Q: The target is an expansin-like EG45 domain-containing protein from Cuscuta, and the sequence shown may be one domain of it.
Target sequence: MAFARCIIFFMSFLFNFCSSHNANATLNGFSPAIATWYGPPDGHGTDTGACGYGNVSLPPYNSMVSAGNQALYKSGKGCGECYKVKCTENPICSRKSIKVYITDECPGACNNEPVWFDMGGRAFGYMGKPGQADAMRNLGRVKIWYKSVSC
Starting binder sequence: MANKYDASNFSEEQLERLFSLMAEKLKKILSKEKLKNLEDVIESWKDASKEAPDANLLGLLFKALRKNGVKEMTIKEAKAVKDAFFDVADEILK

Computed backbone of the complex, before any changes:
């Protein structure tokens, strides 16, 4: 009698625990933002970015770059800062984070949202599953999750 | 719209202070080998500031460094240059 009720409880508890565990792990510690991309589809970003870094295909940037709206660019104080970013809502999204450097300002319409990453095309494509970088870029504008990290 | 750290937001006297103080900061942050052309870096920065008064002065400094042979800067060095720039610029603008 008591043993049979405990078994039923454990089965129900384990099922609920597993479901809850999976749902919470993917977004912990991240904040929402908008991501778009600029330049050529597999482009490294721009060599004329407002941060003055020049050819961002070179180390340390390695084409993993983004322009930022004022919340990210901060009148230049945000230059060189690193963020983990990921998309999770579309099946194309890898749901794994990538790291990008802020290397440029995204003015004007980018400030219509609280936080906006306008990424180099190569970096944006890396948010997609392996082999789906072009499909990822074809989404154009996506909601992402971001987190400030050490470079 | 003029940003706080554009060249156009500094008087000639303020720019002179900025260039002088940043020259001293660069000597402490970057190796002597990387800065063997420090005078050319500062001159390039001054020239760029006159040519592009609406550009951010930090971005123009990094451009001047690259133009004068500082092509490889570690993340730590670049951060230290950026931090020194804002420390000096904010003091001057107060």
């Amino acid at each position: 009698m008591a043993f049979a009720r405990c078994i039923i409880f454990f089965m129900s508890f384990l099922f609920n625990f597993c479901s809850s565990h999976n749902a919470n792990a993917t977004l912990n510690g991240f904040s929402p933002a908008i991501a778009t991309w600029y330049g050529p589809p597999d482009g490294h970003g721009t060599d004329t970015g407002a941060c003055g870094y020049g050819n961002v295909s070179l180390p340390p940037y390695n084409s993993m770059v983004s322009a930022g709206n004022q919340a990210l660019y901060k009148s230049g104080k945000g230059c060189g800062e690193c963020y983990k970013v990921k998309c999770t809502e579309n099946p194309i999204c890898s749901r794994k984070s990538i790291k990008v450097y802020i290397t440029d300002e995204c003015p004007g319409a980018c400030n219509n949202e609280p936080v906006w990453f306008d990424m180099g095309g190569r970096a944006f494509g890396y948010m997609g599953k392996p082999g789906q970088a072009d499909a990822m870029r074809n989404l154009g504008r996506v909601k992402i999750w971001y987190k400030s990290v050490s470079c | 719209m003029a940003n706080k750290y554009d060249a156009s937001n500094f008087s000639e006297e303020q720019l002179e202070r900025l260039f002088s103080l940043m020259a001293e900061k660069l000597k402490k942050i970057l190796s002597k080998e990387k800065l063997k052309n420090l005078e050319d870096v500062i001159e390039s920065w001054k020239d760029a500031s006159k040519e592009a008064p609406d550009a951010n002065l930090l971005g123009l400094l990094f451009k001047a460094l690259r133009k004068n042979g500082v092509k490889e800067m570690t993340i730590k060095e670049a951060k230290a240059v950026k931090d020194a720039f804002f420390d000096v610029a904010d003091e001057i603008l107060k």
All the structures and binding effects discussed here come from computation; none has been measured. The first variant carries two mutations, A2->S in the loop at the binder's start and D40->K in its helix 2. How does it compare with the starting design?

A: It is predicted to be beneficial, and it becomes the working design. The contacts do not say why. Neither A2 nor D40 has a steady contact with the target, and neither S2 nor K40 gains one. One mutation swaps a small nonpolar side chain for a small polar one, and the other reverses a charge, but both act away from the modelled interface. Since they were made together, the gain cannot be assigned to either.

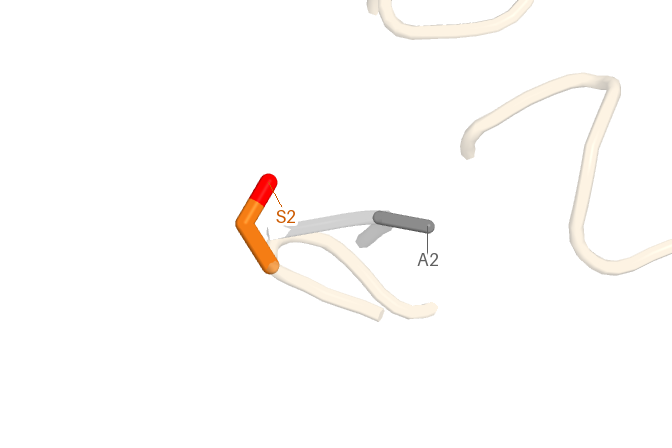
Close-up of A2->S, with the old side chain in gray and the new one in orange; target residues are blue in these views, but none is close enough to be drawn here. Each close-up shows one of several predicted models, with close polar atoms joined by dashes; some don't hold up in repeat predictions, and the text doesn't count them.

Q: Next, two mutations in the binder's helix 4 are made together, K82->W and D90->W. What happens to the working design?

A: The modelled interaction gets much weaker, so the working design stays as it was. Before the change, K82 forms a salt bridge with the target's E81, hydrogen-bonds to the backbone of the target's K77 and C79, and lies against C79. D90 forms a salt bridge with the target's K77. With tryptophan at both positions, the prediction no longer settles on a reliable placement, so no new contacts can be read. A likely reason is that tryptophan, being uncharged, cannot replace either salt bridge. Which of the two losses matters more is left open.

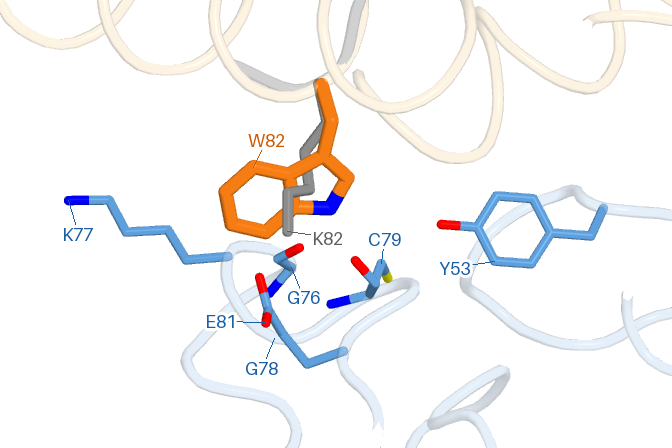
Close-up of K82->W, laid onto the earlier design's pose, with the target's Y53, G76, K77, G78, C79 and E81.

Q: Now a single mutation in helix 3, F62->M. Does the binder do better with an aromatic or a flexible side chain here?

A: Methionine is superior by the score, and this variant becomes the working design. F62 rests against the target's G52 and Y53, and M62 covers the same two residues. The contact list therefore shows no new partner for the side chain itself. A flexible methionine may simply settle against this surface more easily than a rigid ring. Elsewhere, the backbone of the binder's M1 gains a hydrogen bond to the target's S75, which may also contribute.

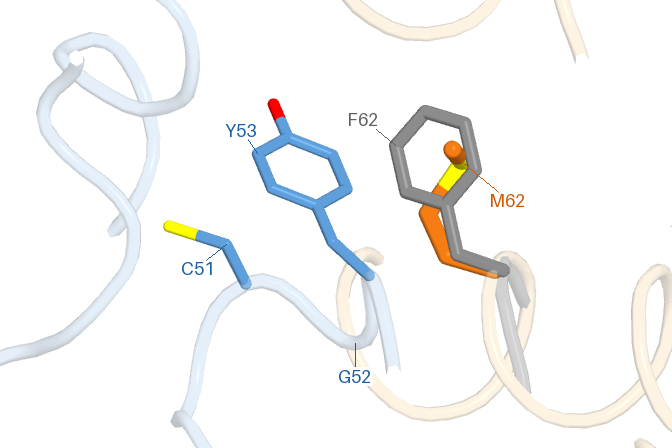
Close-up of F62->M, with the target's C51, G52 and Y53.

Q: The next variant shortens a polar side chain in the loop before helix 3: N56->S. Is serine an adequate substitute?

A: It is predicted to be deleterious, and N56 is kept. In the working design, the side chain of N56 hydrogen-bonds to the backbone of the target's S75. S56 loses that bond and is left with only marginal contact with the target's A50 and Y73. Serine is also polar, so polarity alone does not seem to be enough; its shorter side chain probably fails to make the same bond.

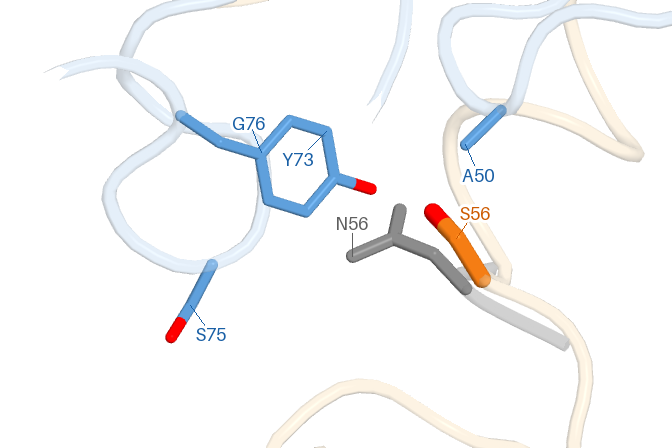
Close-up of N56->S, with the target's A50, Y73, S75 and G76.

Q: Two lysines are replaced next, K63->T in helix 3 and K82->Q in helix 4. Both new side chains are polar but uncharged. How does the variant fare?

A: It is far inferior by the score, and the working design is unchanged. K63 has only a slight contact with the target's G52. K82 does much more: it bridges to the target's E81, hydrogen-bonds to the backbone of K77 and C79, and lies against both of those residues. The variant has no dependable pose, so the fate of these contacts cannot be read. Glutamine is polar but carries no charge, so it cannot form the salt bridge to E81, which is a plausible cause. Still, the paired mutation at position 63 means that K82->Q cannot take all the blame.

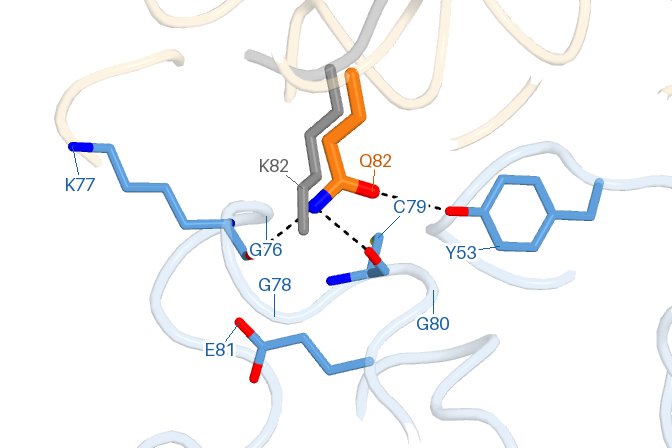
Close-up of K82->Q, with the target's Y53, G76, K77, G78, C79, G80 and E81.

Q: What about the very first residue, in the loop that opens the binder: M1->Q?

A: This one is predicted to be neutral, and the working design keeps M1. The contact at this position is a hydrogen bond from the binder's backbone to the target's S75, and it is present with either residue. Because the side chain does not make that bond, exchanging a nonpolar side chain for a polar one would be expected to matter little.

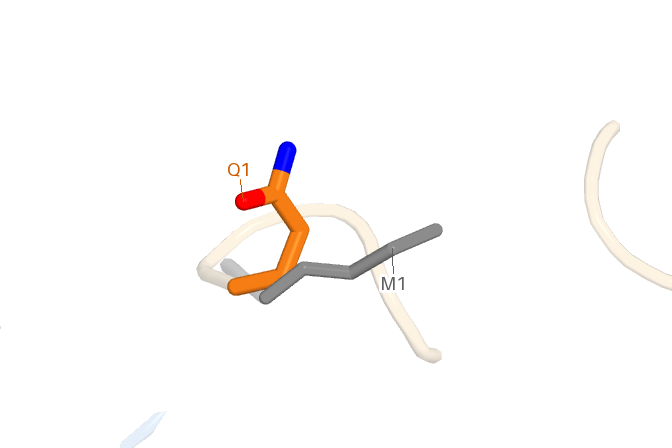
Close-up of M1->Q, with no target residue close enough to be drawn.

Q: Position 63 in helix 3 comes up again, this time alone and with its charge reversed: K63->E. Does the sign of the charge matter there?

A: The predictions say it may: the variant is deleterious, and K63 stays. The contacts offer little explanation, since lysine and glutamate alike have just a slight contact with the target's G52. The reversed charge is the obvious difference, and it could act beyond direct contact, but that remains a guess.

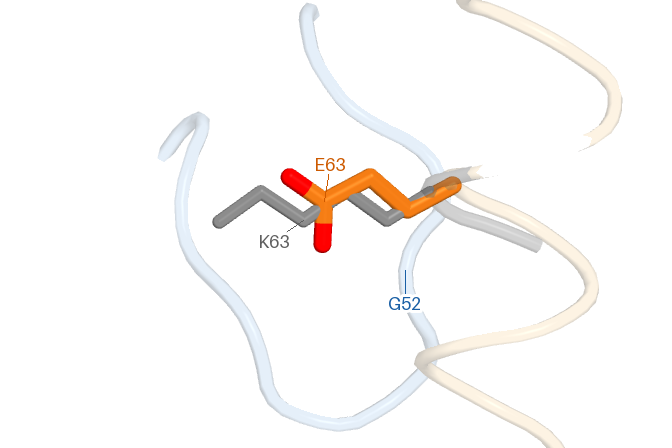
Close-up of K63->E, with the target's G52.

Q: Now a large side chain is introduced where there is none, with G59->Y in helix 3. Does filling that position help?

A: No; the modelled interaction gets much weaker, and the working design keeps G59. Glycine makes slight contact with the target's A50, C51 and G52. Y59 lies more fully against A50 and G52, and elsewhere the binder's K79 gains a salt bridge with the target's E81. Yet the hydrogen bond from N56 to the backbone of S75 disappears. The bulk of tyrosine probably disturbs its surroundings, costing more than the added contacts return.

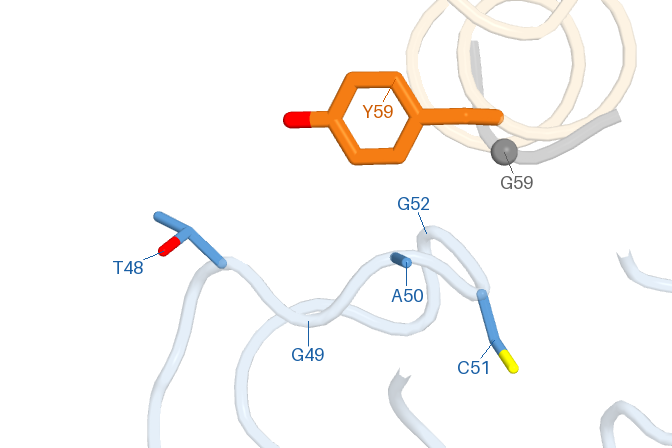
Close-up of G59->Y, with the target's T48, G49, A50, C51 and G52.

Q: R66->K, also in helix 3, keeps the positive charge. Is charge all that this position needs?

A: Apparently not, for the variant is predicted to be strongly deleterious and R66 is retained. The arginine hydrogen-bonds to the backbone of the target's G52 and lies against Y53 and G54. K66 keeps only the contact with Y53. The backbone hydrogen bond from the binder's M1 to the target's S75 is lost too. Arginine's larger side chain, with more hydrogen-bonding groups, seems to do work here that lysine cannot.

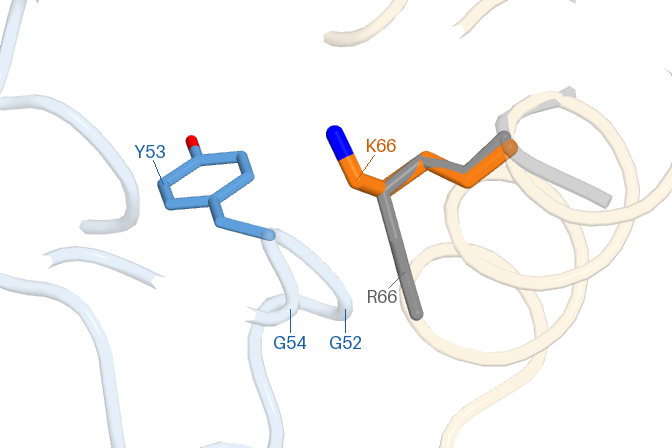
Close-up of R66->K, with the target's G52, Y53 and G54.

Q: Two nonpolar residues of helix 4 are changed together: I75->T and F86->M. What do the predictions make of that?

A: The variant is far inferior by the score, so both original residues remain. I75 sits against the target's P60, Y101 and C151, while F86 covers G76 and K77. With both replaced, no trustworthy arrangement emerges, and the new contacts are unknown. Threonine is smaller and more polar than isoleucine, which could weaken a nonpolar contact. This pair alone cannot show which mutation does the damage.

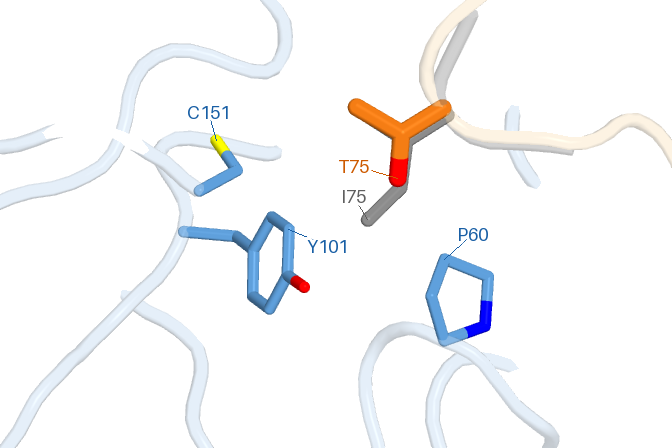
Close-up of I75->T, laid onto the earlier design's pose, with the target's P60, Y101 and C151.

Q: Another pair follows, G59->I in helix 3 and F86->Y in helix 4. The first adds a branched nonpolar side chain, and the second adds a hydroxyl to the ring. What is the result?

A: This too is predicted to be strongly deleterious, and the working design does not change. G59 lightly touches the target's A50, C51 and G52, and F86 rests against G76 and K77, but the variant gives no reliable pose in which to follow either contact. G59->Y failed by itself, so added bulk at position 59 is a reasonable suspect. The effect of F86->Y remains unresolved.

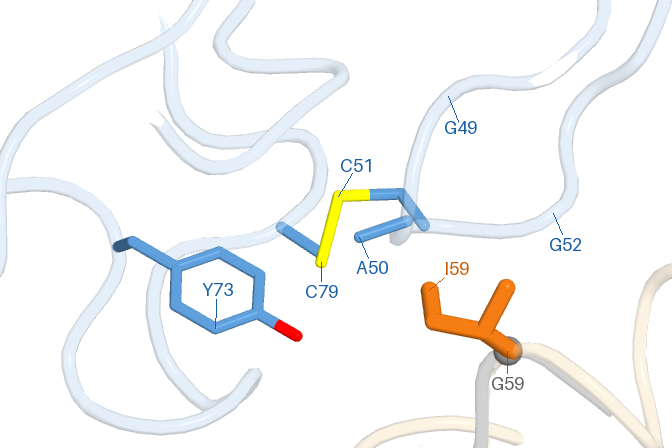
Close-up of G59->I, laid onto the earlier design's pose, with the target's G49, A50, C51, G52, Y73 and C79.

Q: What if a charge replaces a nonpolar side chain in the loop before helix 4, with M73->E?

A: The modelled interaction gets weaker, and M73 is kept. The methionine makes a slight contact with the target's P60, and E73 has no steady contact at all. A charged side chain is a poor match for nonpolar proline, which may be why even this small contact is lost.

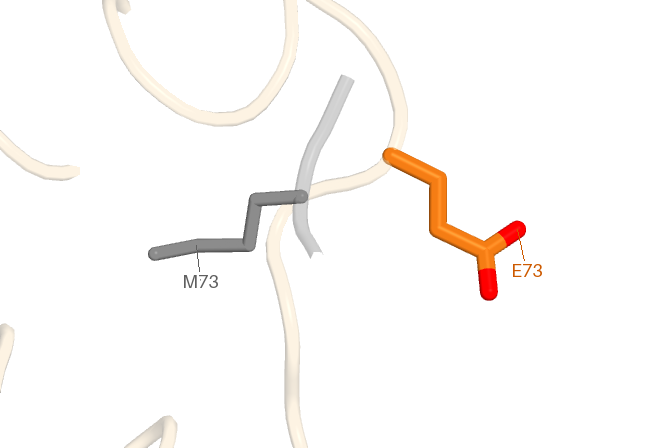
Close-up of M73->E, with no target residue close enough to be drawn.

Q: F86->M in helix 4 is now tried alone. Does it behave like the phenylalanine-to-methionine change at position 62?

A: Quite the opposite: it is predicted to be strongly deleterious, and F86 stays. The phenylalanine covers the target's G76 and K77, whereas the methionine variant has no pose firm enough to read. Both side chains are nonpolar, so the aromatic ring itself may be what counts here. This result also shows that F86->M is enough to spoil the earlier pair with I75->T, leaving the effect of I75->T unknown.

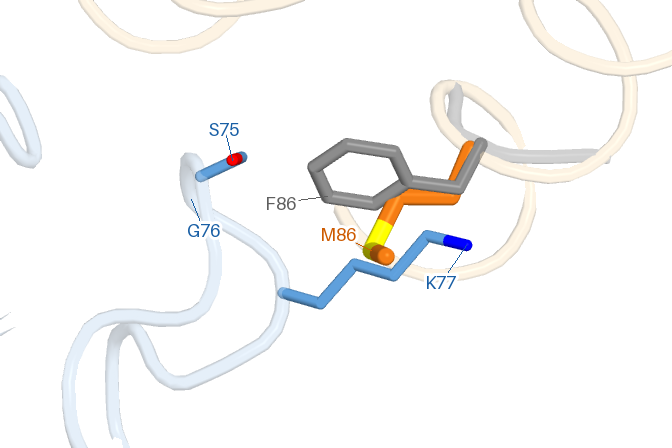
Close-up of F86->M, laid onto the earlier design's pose, with the target's S75, G76 and K77.

Q: Two mutations now enlarge side chains on neighboring helices: L58->Y in helix 3 and A78->I in helix 4. Do they improve the working design?

A: Together they are predicted to be beneficial, and the variant becomes the working design. L58 only grazes the target's G76, and A78 has no steady contact. Afterwards, Y58 hydrogen-bonds to the target's Y53 and lies against both Y53 and C79, while I78 also rests on Y53. The pair thus adds polar and nonpolar contacts around one target tyrosine, a likely source of the gain. How much each mutation contributes is not yet separable.

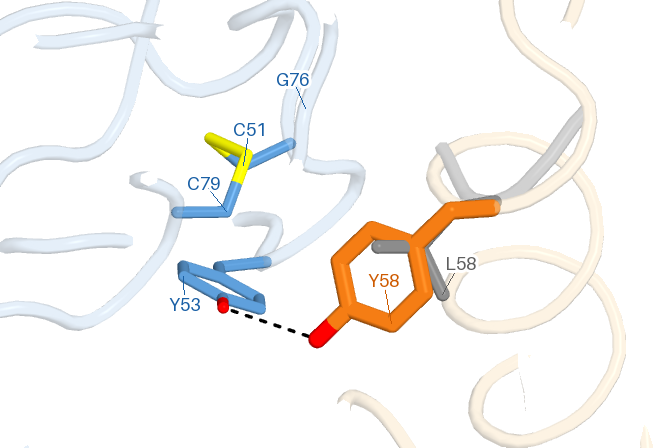
Close-up of L58->Y, with the target's C51, Y53, G76 and C79.

Q: From that new working design, two helix 3 residues become phenylalanine: Y58->F and M62->F. The first removes a hydroxyl, and the second restores the starting residue. How does this compare?

A: It is inferior by the score, so Y58 and M62 remain. F58 still rests against the target's C79 but loses both the hydrogen bond and the packing with Y53. F62 touches the same G52 and Y53 as M62 does. Elsewhere, the binder's I75 loses its contact with C151. Phenylalanine has no hydroxyl with which to bond to Y53, which probably contributes, though the change at position 62 may share the cost.

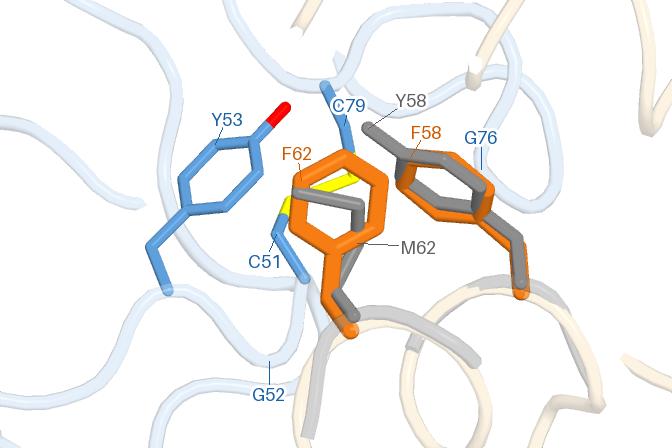
Close-up of Y58->F and M62->F, with the target's C51, G52, Y53, G76 and C79.

Q: Finally, Y58->V changes only position 58 and leaves I78 in place. Can a small nonpolar side chain do the job?

A: The predictions say no: the modelled interaction gets much weaker, and Y58 is kept. V58 retains only slight contact with the target's G76, losing the hydrogen bond to Y53 and the packing against Y53 and C79. The backbone hydrogen bond from M1 to S75 also goes. Valine is too small and nonpolar to replace what tyrosine offers, and I78 evidently does not make up for it.

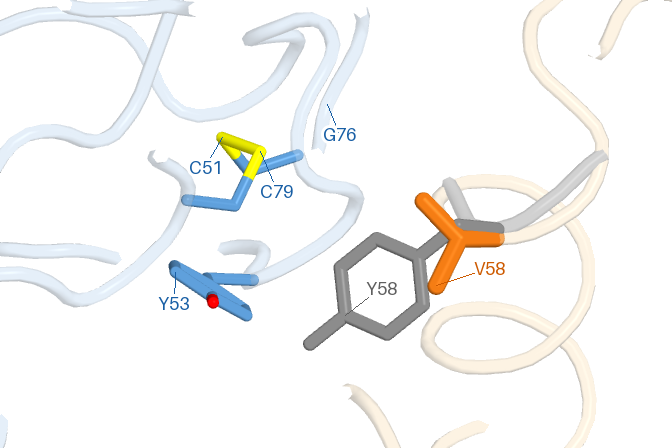
Close-up of Y58->V, with the target's C51, Y53, G76 and C79.

Q: Which design is the overall best, and how does it differ from the start?

A: It is the working design that carries A2->S, D40->K, F62->M, L58->Y and A78->I. It is predicted to be far superior to the starting design, with a confidently modelled interface.
Final binder sequence: MSNKYDASNFSEEQLERLFSLMAEKLKKILSKEKLKNLEKVIESWKDASKEAPDANLYGLLMKALRKNGVKEMTIKEIKAVKDAFFDVADEILK

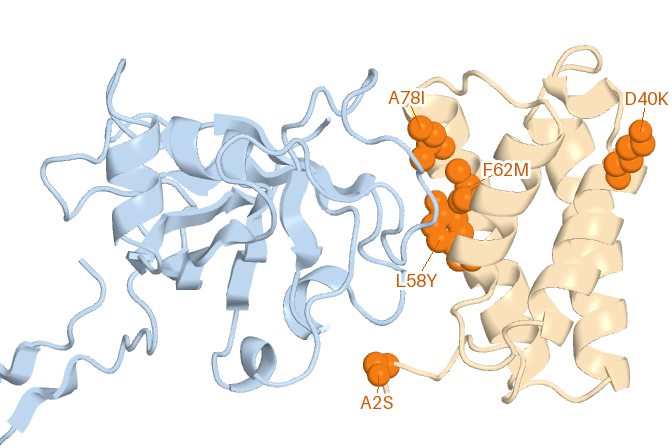
The whole final complex, with the target in pale blue, the binder in pale orange, and the side chains that differ from the start shown as orange spheres.

Q: What, then, does this target want from a binder?

A: The predictions favor a tyrosine at position 58, able to hydrogen-bond to the target's Y53 and rest against Y53 and C79; valine there is much worse. I78 adds contact with Y53, but its own value was never isolated. Beside them, position 62 favors flexible, nonpolar methionine, although its return to phenylalanine was tested only alongside Y58->F.

Hydrogen bonds to the target's backbone call for particular side chains: asparagine at 56 to reach S75, and arginine at 66 to reach G52. Serine and lysine, respectively, are poor substitutes. In helix 4, F86 should stay aromatic over G76 and K77, since methionine fails there, while tyrosine remains unresolved. Keeping K82 opposite E81 and D90 opposite K77 is the cautious choice, but every replacement of these charged residues came with another mutation. Likewise, I75 suits its nonpolar surroundings, though its only replacement was paired with the harmful F86->M.

What to avoid is bulk at position 59, clearly for tyrosine and less certainly for isoleucine, and negative charge at positions 63 and 73. The side chain at position 1 looks free to vary, because the backbone makes the contact there. Lastly, the gain from A2->S and D40->K is a reminder that changes outside the interface can shift a prediction for reasons the contacts do not reveal.